Scientist: How does a small protein grip a site that mixes greasy side chains, positive charges and polar backbone, when every polar group it buries must give up water? The target is an AMP-dependent synthetase/ligase domain-containing protein from Actinomycetota, and the binder is a 68-residue minibinder.

Target: MDGLMMDTPLPLVHLFDRNTRLFPDKGVITASPAGVQRVTYGEWGERTRRLGGVLDDLGISEDGRVATFAWNTSRHLELYFAPPCTGRVSHTLNLRLFPDQLTYIVNHAEDEVIFLDHSVAALIWPLMETFETVRHVVLMDDGAPAPDPDAITPEVHDYEELLTAASPVNWTTVPENQAPR

Starting binder: GNYDGLYVEEYVYIFESGSVLIAFEIEDEDGDQFYVFFMHDPDNPLTLSEMIEALRALALEFAKEEFS

A model of the two together, with the target as the first chain:
């Protein structure tokens, strides 16, 4: 059961496994008002499995809340899949929330880690000391300058460095011949 | 449904935050499948139904490029 999912016709793990195995050269297309990105399922899948390893390396609890504060890029799509596929919970934070709402939501959910894009860091960085459960912040470089890691208490990491260091995780999947028709 | 030989189904994943992941599963006549994903923020003025309708057309455009 997906803890944050209200209605899920197919488990995300089945969707991930089928496409990364059968169609590694086909495009994973992410589209938003900000733009369109295309990466291959093979590349995206490897990165997503490594992100599962990152969550293990950071010690994120079973059912732990993995917050994201980011534009809707292919990296954000990795964060939609890796937490639920590894028994954790994706918690997307709306970039347009007022500061008090953001603090309430993060603390109410008991988020353990926040992944965020450099370009939106200024919106959330001043609030970090109000977050009671966040132990890690993972920065995703999108061309904007990094915020000052010494200005906050949680440990600050770089997304690509963590992915490179992590071992990819193989999560439990239904073999293709047992997938729903 | 069928759209010029492409078979399309949509799956909608709604998160507690109100964020929505929309996956369009597209299959060609040869049985090859791929997905186009859209991530939708809750403050978008369109309803979910209006979003799916608009995004289906866009997803089909990407699918035609991918299969061509």
């Amino acid at each position: 059961m997906d803890g944050l999912m209200m209605d899920t016709p197919l488990p995300l793990v089945h969707l991930f496994d089928r496409n990364t195995r059968l169609f590694p050269d086909k495009g994973v297309i992410t589209a938003s008002p900000a733009g369109v990105q295309r990466v291959t399922y093979g590349e995206w899948g490897e990165r997503t499995r490594r992100l599962g390893g990152v969550l293990d390396d950071l010690g994120i609890s079973e059912d732990g809340r993995v917050a994201t504060f980011a534009w809707n890029t292919s990296r954000h799509l990795e964060l939609y899949f890796a937490p639920p596929c590894t028994g954790r919970v994706s918690h997307t934070l709306n970039l347009r929330l007022f500061p008090d709402q953001l603090t309430y939501i993060v603390n109410h959910a008991e988020d353990e880690v926040i992944f965020l894009d450099h370009s939106v860091a200024a919106l959330i960085w001043p609030l970090m000391e109000t977050f009671e459960t966040v132990r890690h912040v993972v920065l995703m470089d999108d061309g904007a300058p990094a915020p000052d890691p010494d200005a906050i208490t949680p440990e600050v990491h770089d997304y690509e460095e963590l992915l490179t260091a992590a071992s990819p995780v193989n999560w439990t999947t239904v073999p293709e011949n047992q997938a729903p028709r | 449904g069928n759209y010029d030989g492409l078979y399309v189904e949509e799956y909608v994943y709604i998160f507690e935050s109100g964020s929505v992941l929309i996956a369009f599963e597209i299959e060609d006549e040869d049985g090859d499948q791929f997905y186009v994903f859209f991530m939708h923020d809750p403050d978008n003025p369109l309803t979910l139904s209006e979003m799916i309708e608009a995004l289906r057309a866009l997803a089909l455009e990407f699918a035609k490029e991918e299969f061509s």

Colleague: Every structure and binding verdict here comes from a computed model, not a measurement.

Scientist: Is it true that F37P/F67P binds more poorly than the starting design?

Colleague: Yes, that is the prediction. Neither design has a reliable pose. Proline lacks a backbone NH, so it may disrupt the binder's fourth strand at 37 or its helix at 67.

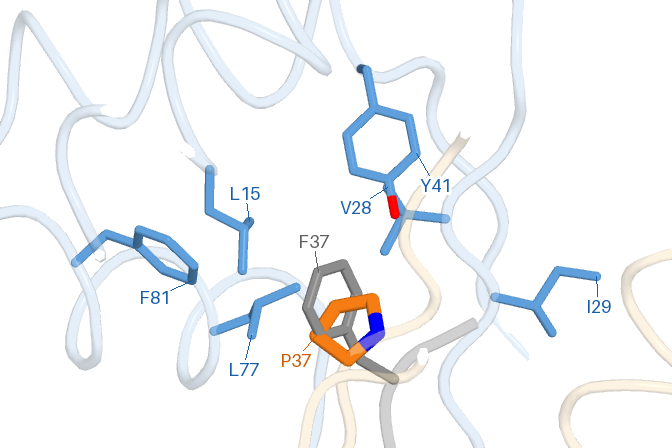
F37P near target V28, I29 and F81, with the old side chain gray, the new orange and target residues blue. Here and below, any dashes link polar atoms that lie close in one sampled model; the text counts only contacts that most of the models share.

Scientist: Is V12I/F34H a poorer binder than the running best?

Colleague: Yes, it is modelled as poorer. It enlarges a side chain on the binder's second strand and makes a fourth-strand ring more polar, but there are no trustworthy contacts to explain the decline.

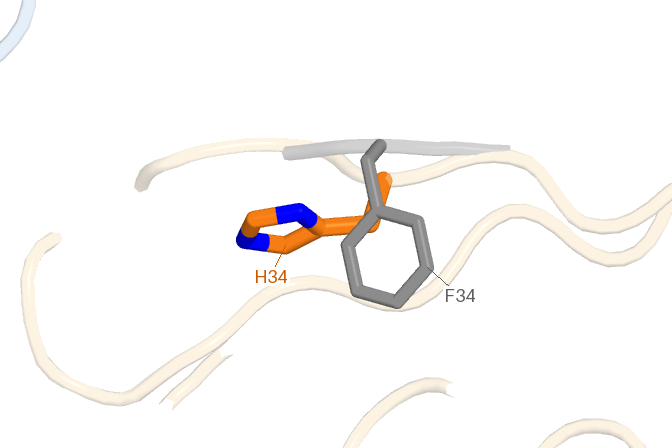
F34H, with the old binder laid onto the new pose and no target residue close enough to draw.

Scientist: Could S19D/M39P weaken the interaction?

Colleague: Yes, weakening is expected. The placement stays uncertain, though a charge on the binder's third strand or a proline in its fourth could be costly.

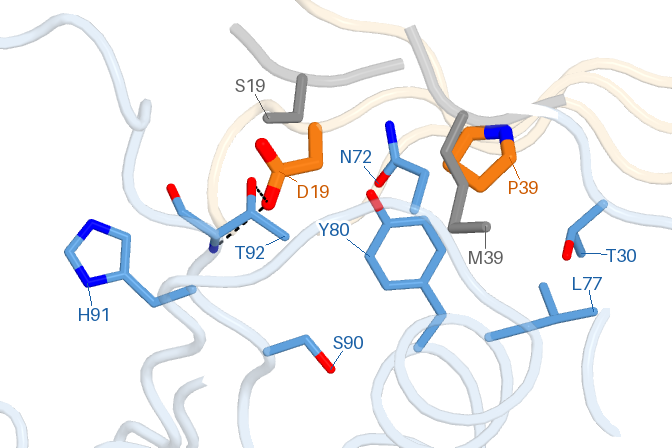
S19D/M39P near target N72, Y80 and T92.

Scientist: Would you say F34S/M39Y binds more poorly?

Colleague: Yes, in the model. One fourth-strand position loses a ring and another gains one, but without a dependable pose the cause is unclear.

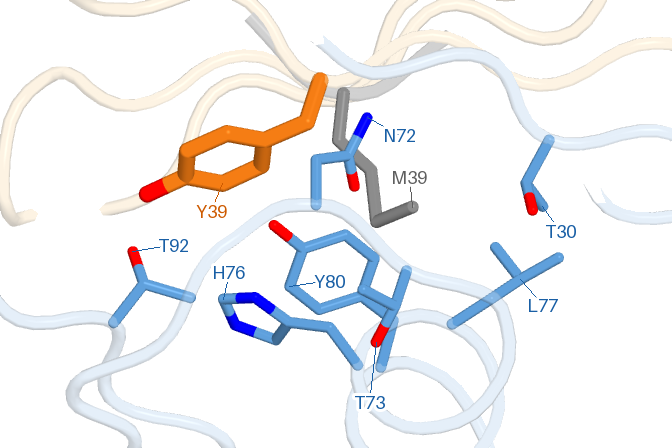
M39Y near target N72, H76 and Y80.

Scientist: Is D43N a poorer binder?

Colleague: No, it is predicted to be about equivalent. In a binder loop, N43 hydrogen-bonds to target N94 and rests against R96. These contacts bring no clear gain, so the start remains the running best.

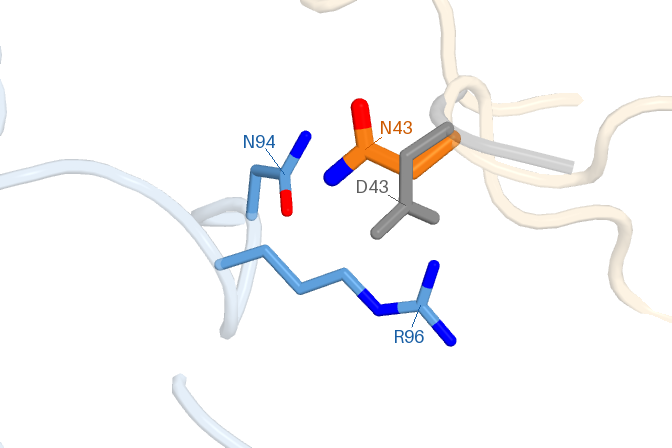
D43N near target N94 and R96.

Scientist: Could Y13F/S17D weaken the interaction?

Colleague: Yes, computed binding weakens. The binder's second strand loses a hydroxyl and the next loop gains a charge. No settled pose shows which matters.

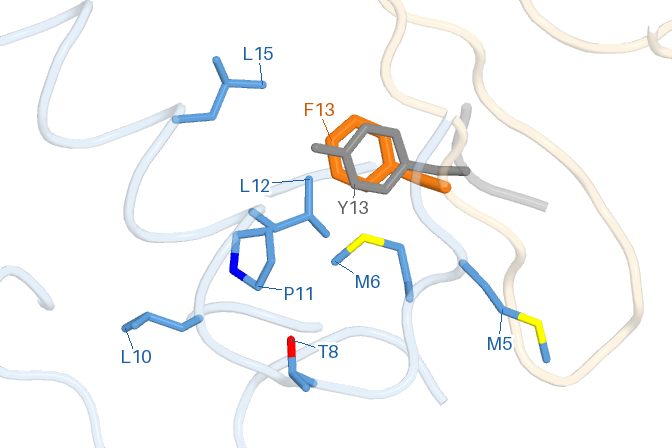
Y13F near target L10, P11, L12 and L15.

Scientist: Is it true that Y35T/D41P binds more poorly?

Colleague: No, it is predicted to bind far more strongly and becomes the running best. A defined pose appears, with binder T35 pairing backbone to backbone with target G27 and I29, and both touching and hydrogen-bonding to Y41. The binder's loop residue P41 lies against target T92 and N94. Threonine suits strands and proline stiffens loops, so either swap could be responsible.

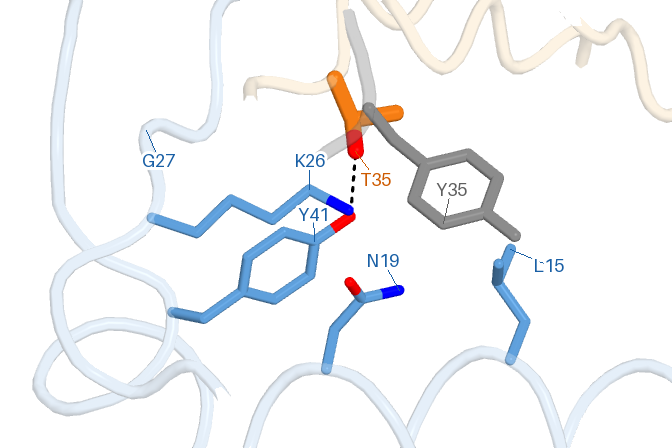
Y35T near target K26, G27 and Y41.

Scientist: Is F37R/F67N a poorer binder than this running best?

Colleague: Yes, far poorer by prediction, and the pose becomes unreliable. Binder F37 sits among target L15, V28, Y41, L77 and F81, whereas binder F67 makes no lasting contact. Putting a charge in that greasy pocket is the likelier cause.

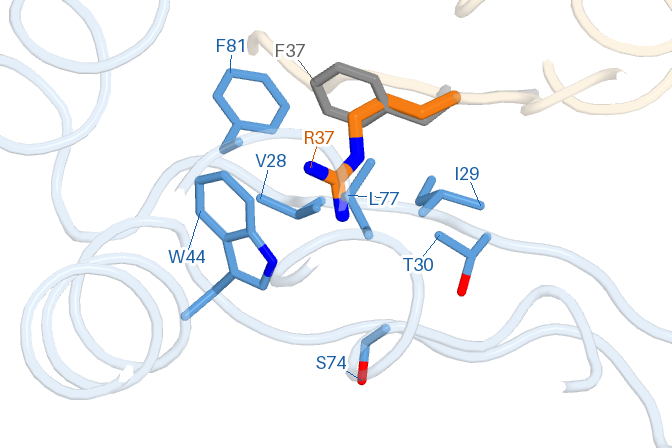
F37R laid onto the earlier pose, near target V28, L77 and F81.

Scientist: Could E25R weaken the interaction?

Colleague: Yes, a large loss is expected. E25, on the binder's third strand, forms salt bridges with target R18 and K26 and a hydrogen bond with N19. Arginine gives these up and sits near R18, where it is probably repelled. A new bridge from binder D32 to target K26 does not compensate.

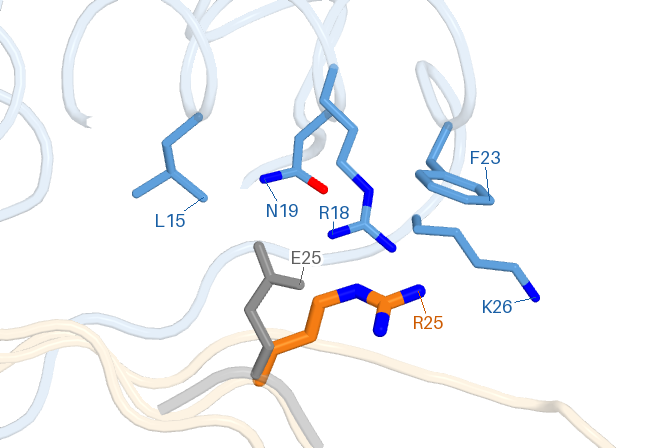
E25R near target R18, N19 and K26.

Scientist: Does Y11L/E25Q bind more poorly, in your opinion?

Colleague: Yes, much more poorly in the model. Binder position 11 trades a glancing contact with target R18 for packing against L15. Binder Q25 hydrogen-bonds to target R18 and N19 but forms no salt bridges. That suggests the negative charge matters, although Y11L may share the blame.

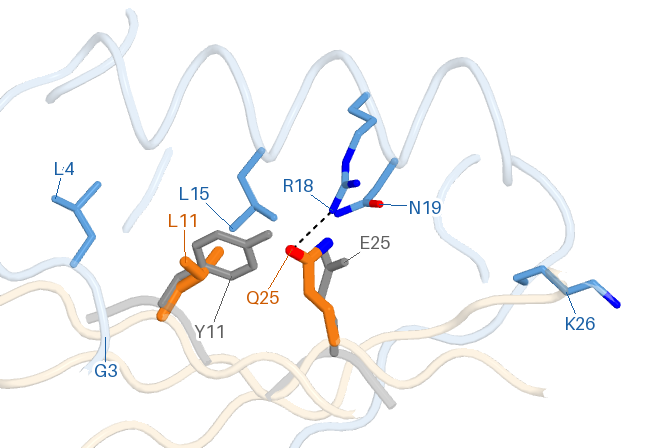
Y11L/E25Q near target L15, R18 and N19.

Scientist: Is F34V a poorer binder?

Colleague: No, it is predicted to be better and is carried forward. Both side chains touch target G27 and I29, and binder F15 loses contact with target P84, so the contacts don't explain the gain. Valine's preference for strands may help.

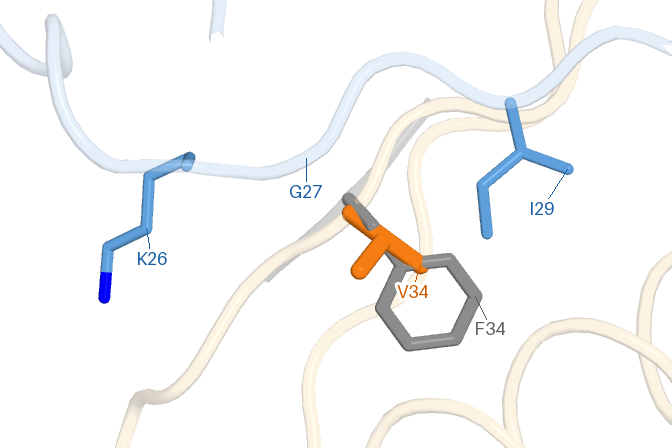
F34V near target G27 and I29.

Scientist: Could Q33W/F37L weaken the interaction?

Colleague: Yes, modelled binding falls sharply. On the binder's fourth strand, W33 keeps its contact with target K26 and adds F23 and Y41. Binder L37 still touches target V28 and L77 but loses L15, Y41 and F81. Leucine may underfill the pocket, though the swaps aren't separated.

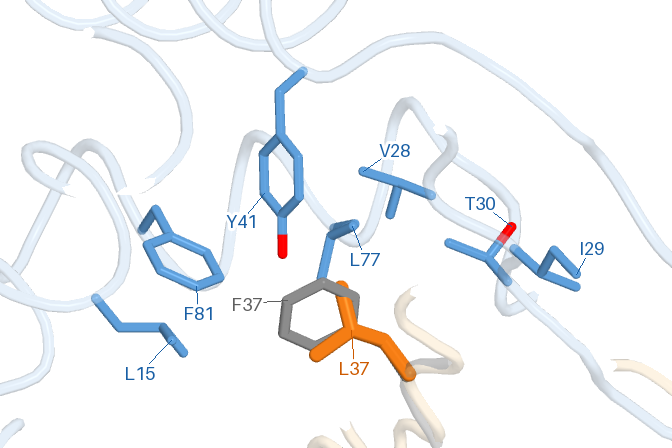
F37L near target L15, V28, L77 and F81.

Scientist: Is it true that Y13F/L55D binds more poorly?

Colleague: No, computed binding is stronger, and both swaps join the running best. Binder position 13 loses a hydrogen bond to the backbone of target L10 but now touches P11 as well as L12 and L15. Position 55, in the binder's helix, has no persistent contact either way. Phenylalanine may suit this nonpolar patch, but Y13F also appears in a losing pair on the starting design, so its own effect is unsettled.

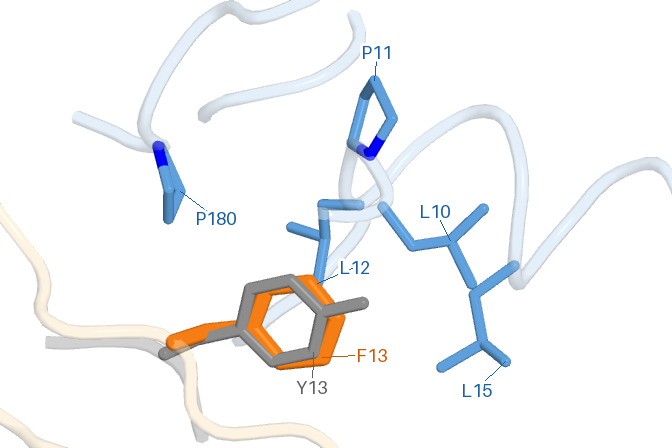
Y13F near target L10, P11, L12 and L15.

Scientist: Is F13M/T35F a poorer binder?

Colleague: Yes, it is expected to be far poorer. Binder M13 reaches only target L15. Binder F35 keeps the backbone pairing and gains packing but loses the hydrogen bond to target Y41, while binder E25 loses its links to target N19 and K26. A ring at 35 may crowd that polar cluster, which would also fit the start's tyrosine there.

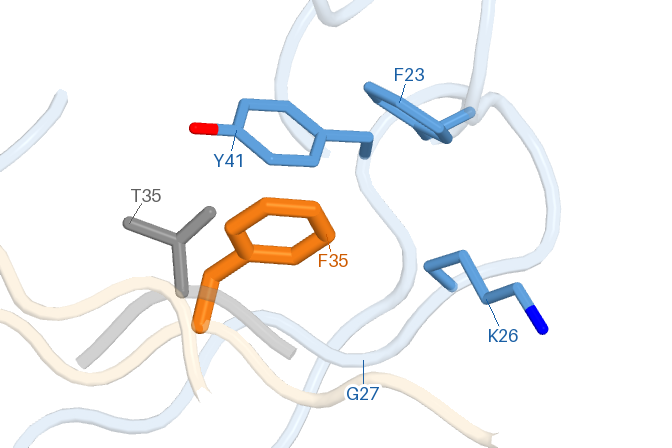
T35F near target F23, K26 and Y41.

Scientist: Could F13R/E25D weaken the interaction?

Colleague: Unlikely; predicted binding stays similar, and the running best stands. Binder D25 keeps both salt bridges. Binder R13 retains packing only against target L12 but hydrogen-bonds to the backbone of P180 and R181, perhaps offsetting the loss.

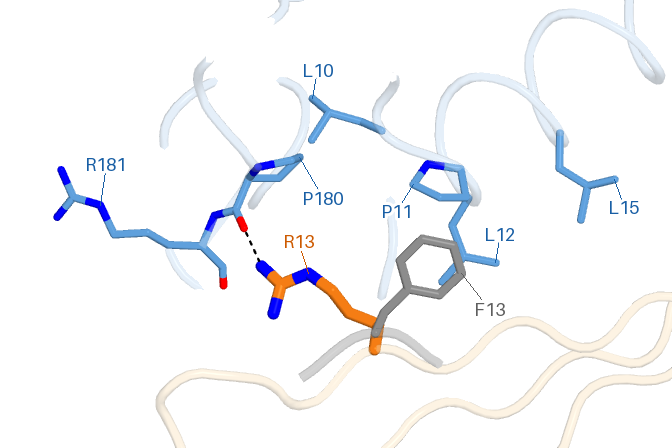
F13R near target L12, P180 and R181.

Scientist: Would you say V36D/P42Q binds more poorly?

Colleague: Yes, far more poorly by prediction, with no credible pose left. In the running best, V36 lies against target I29, and the loop's P42 against target T92. Aspartate is a poor strand former and an awkward neighbour for isoleucine, and glutamine may loosen the loop.

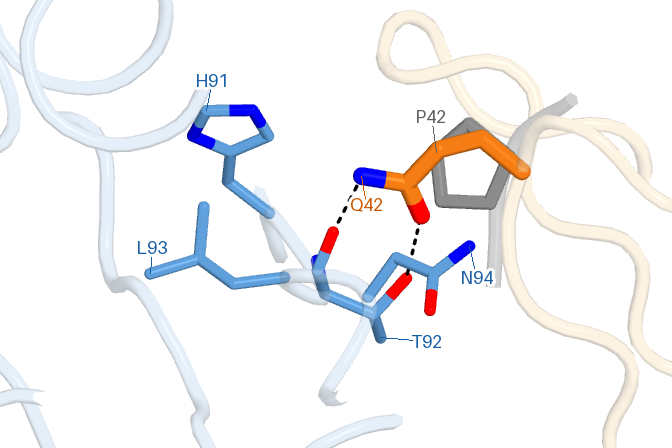
P42Q near target T92 and N94.

Scientist: Is V34N/M39Q a poorer binder?

Colleague: Yes, it is modelled as poorer. The new amides hydrogen-bond to the target backbone at G27 and T73. However, binder position 34 loses target I29, and binder position 39 loses target T30, H76 and L77. The new bonds probably fail to repay the lost packing and the cost of shedding water.

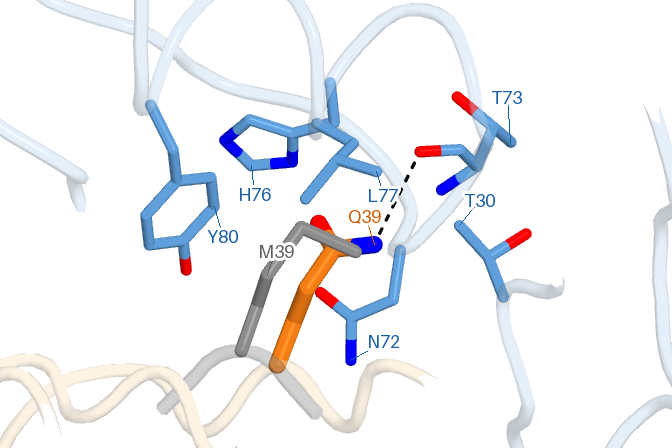
M39Q near target T30, T73, H76 and L77.

Scientist: Which design is best overall?

Colleague: Y13F/F34V/Y35T/D41P/L55D, which has a confidently modelled interface and is predicted to bind far better than the start.

Its sequence: GNYDGLYVEEYVFIFESGSVLIAFEIEDEDGDQVTVFFMHPPDNPLTLSEMIEADRALALEFAKEEFS

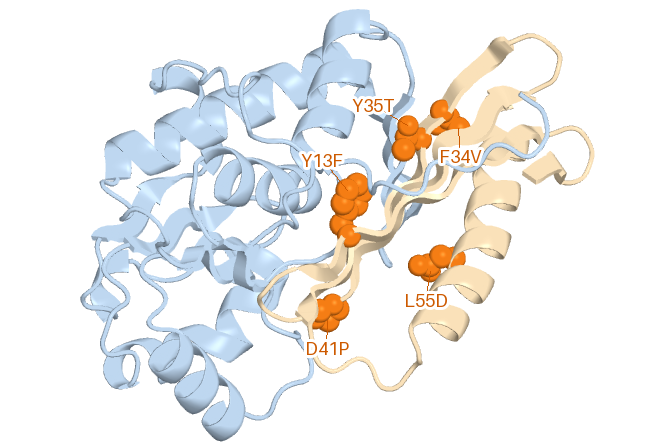
The final complex, with the target pale blue, the binder pale orange and side chains that differ from the start as orange spheres.

Scientist: What does this target want from a binder?

Colleague: The predictions favor a strand paired with target G27 and I29, carrying valines at 34 and 36, a compact threonine at 35, a pocket-filling phenylalanine at 37 and a nonpolar methionine at 39. They favor an acid at binder position 25 facing target R18 and K26, and prolines at 41 and 42 against target T92. Binder position 13 can pack as phenylalanine or, at least alongside E25D, hydrogen-bond as arginine.

They disfavor a positive charge at 25. Judging from paired swaps, they also disfavor a neutral residue there, a ring at 35, a smaller or charged side chain at 37, and polar replacements for the strand's greasy contacts.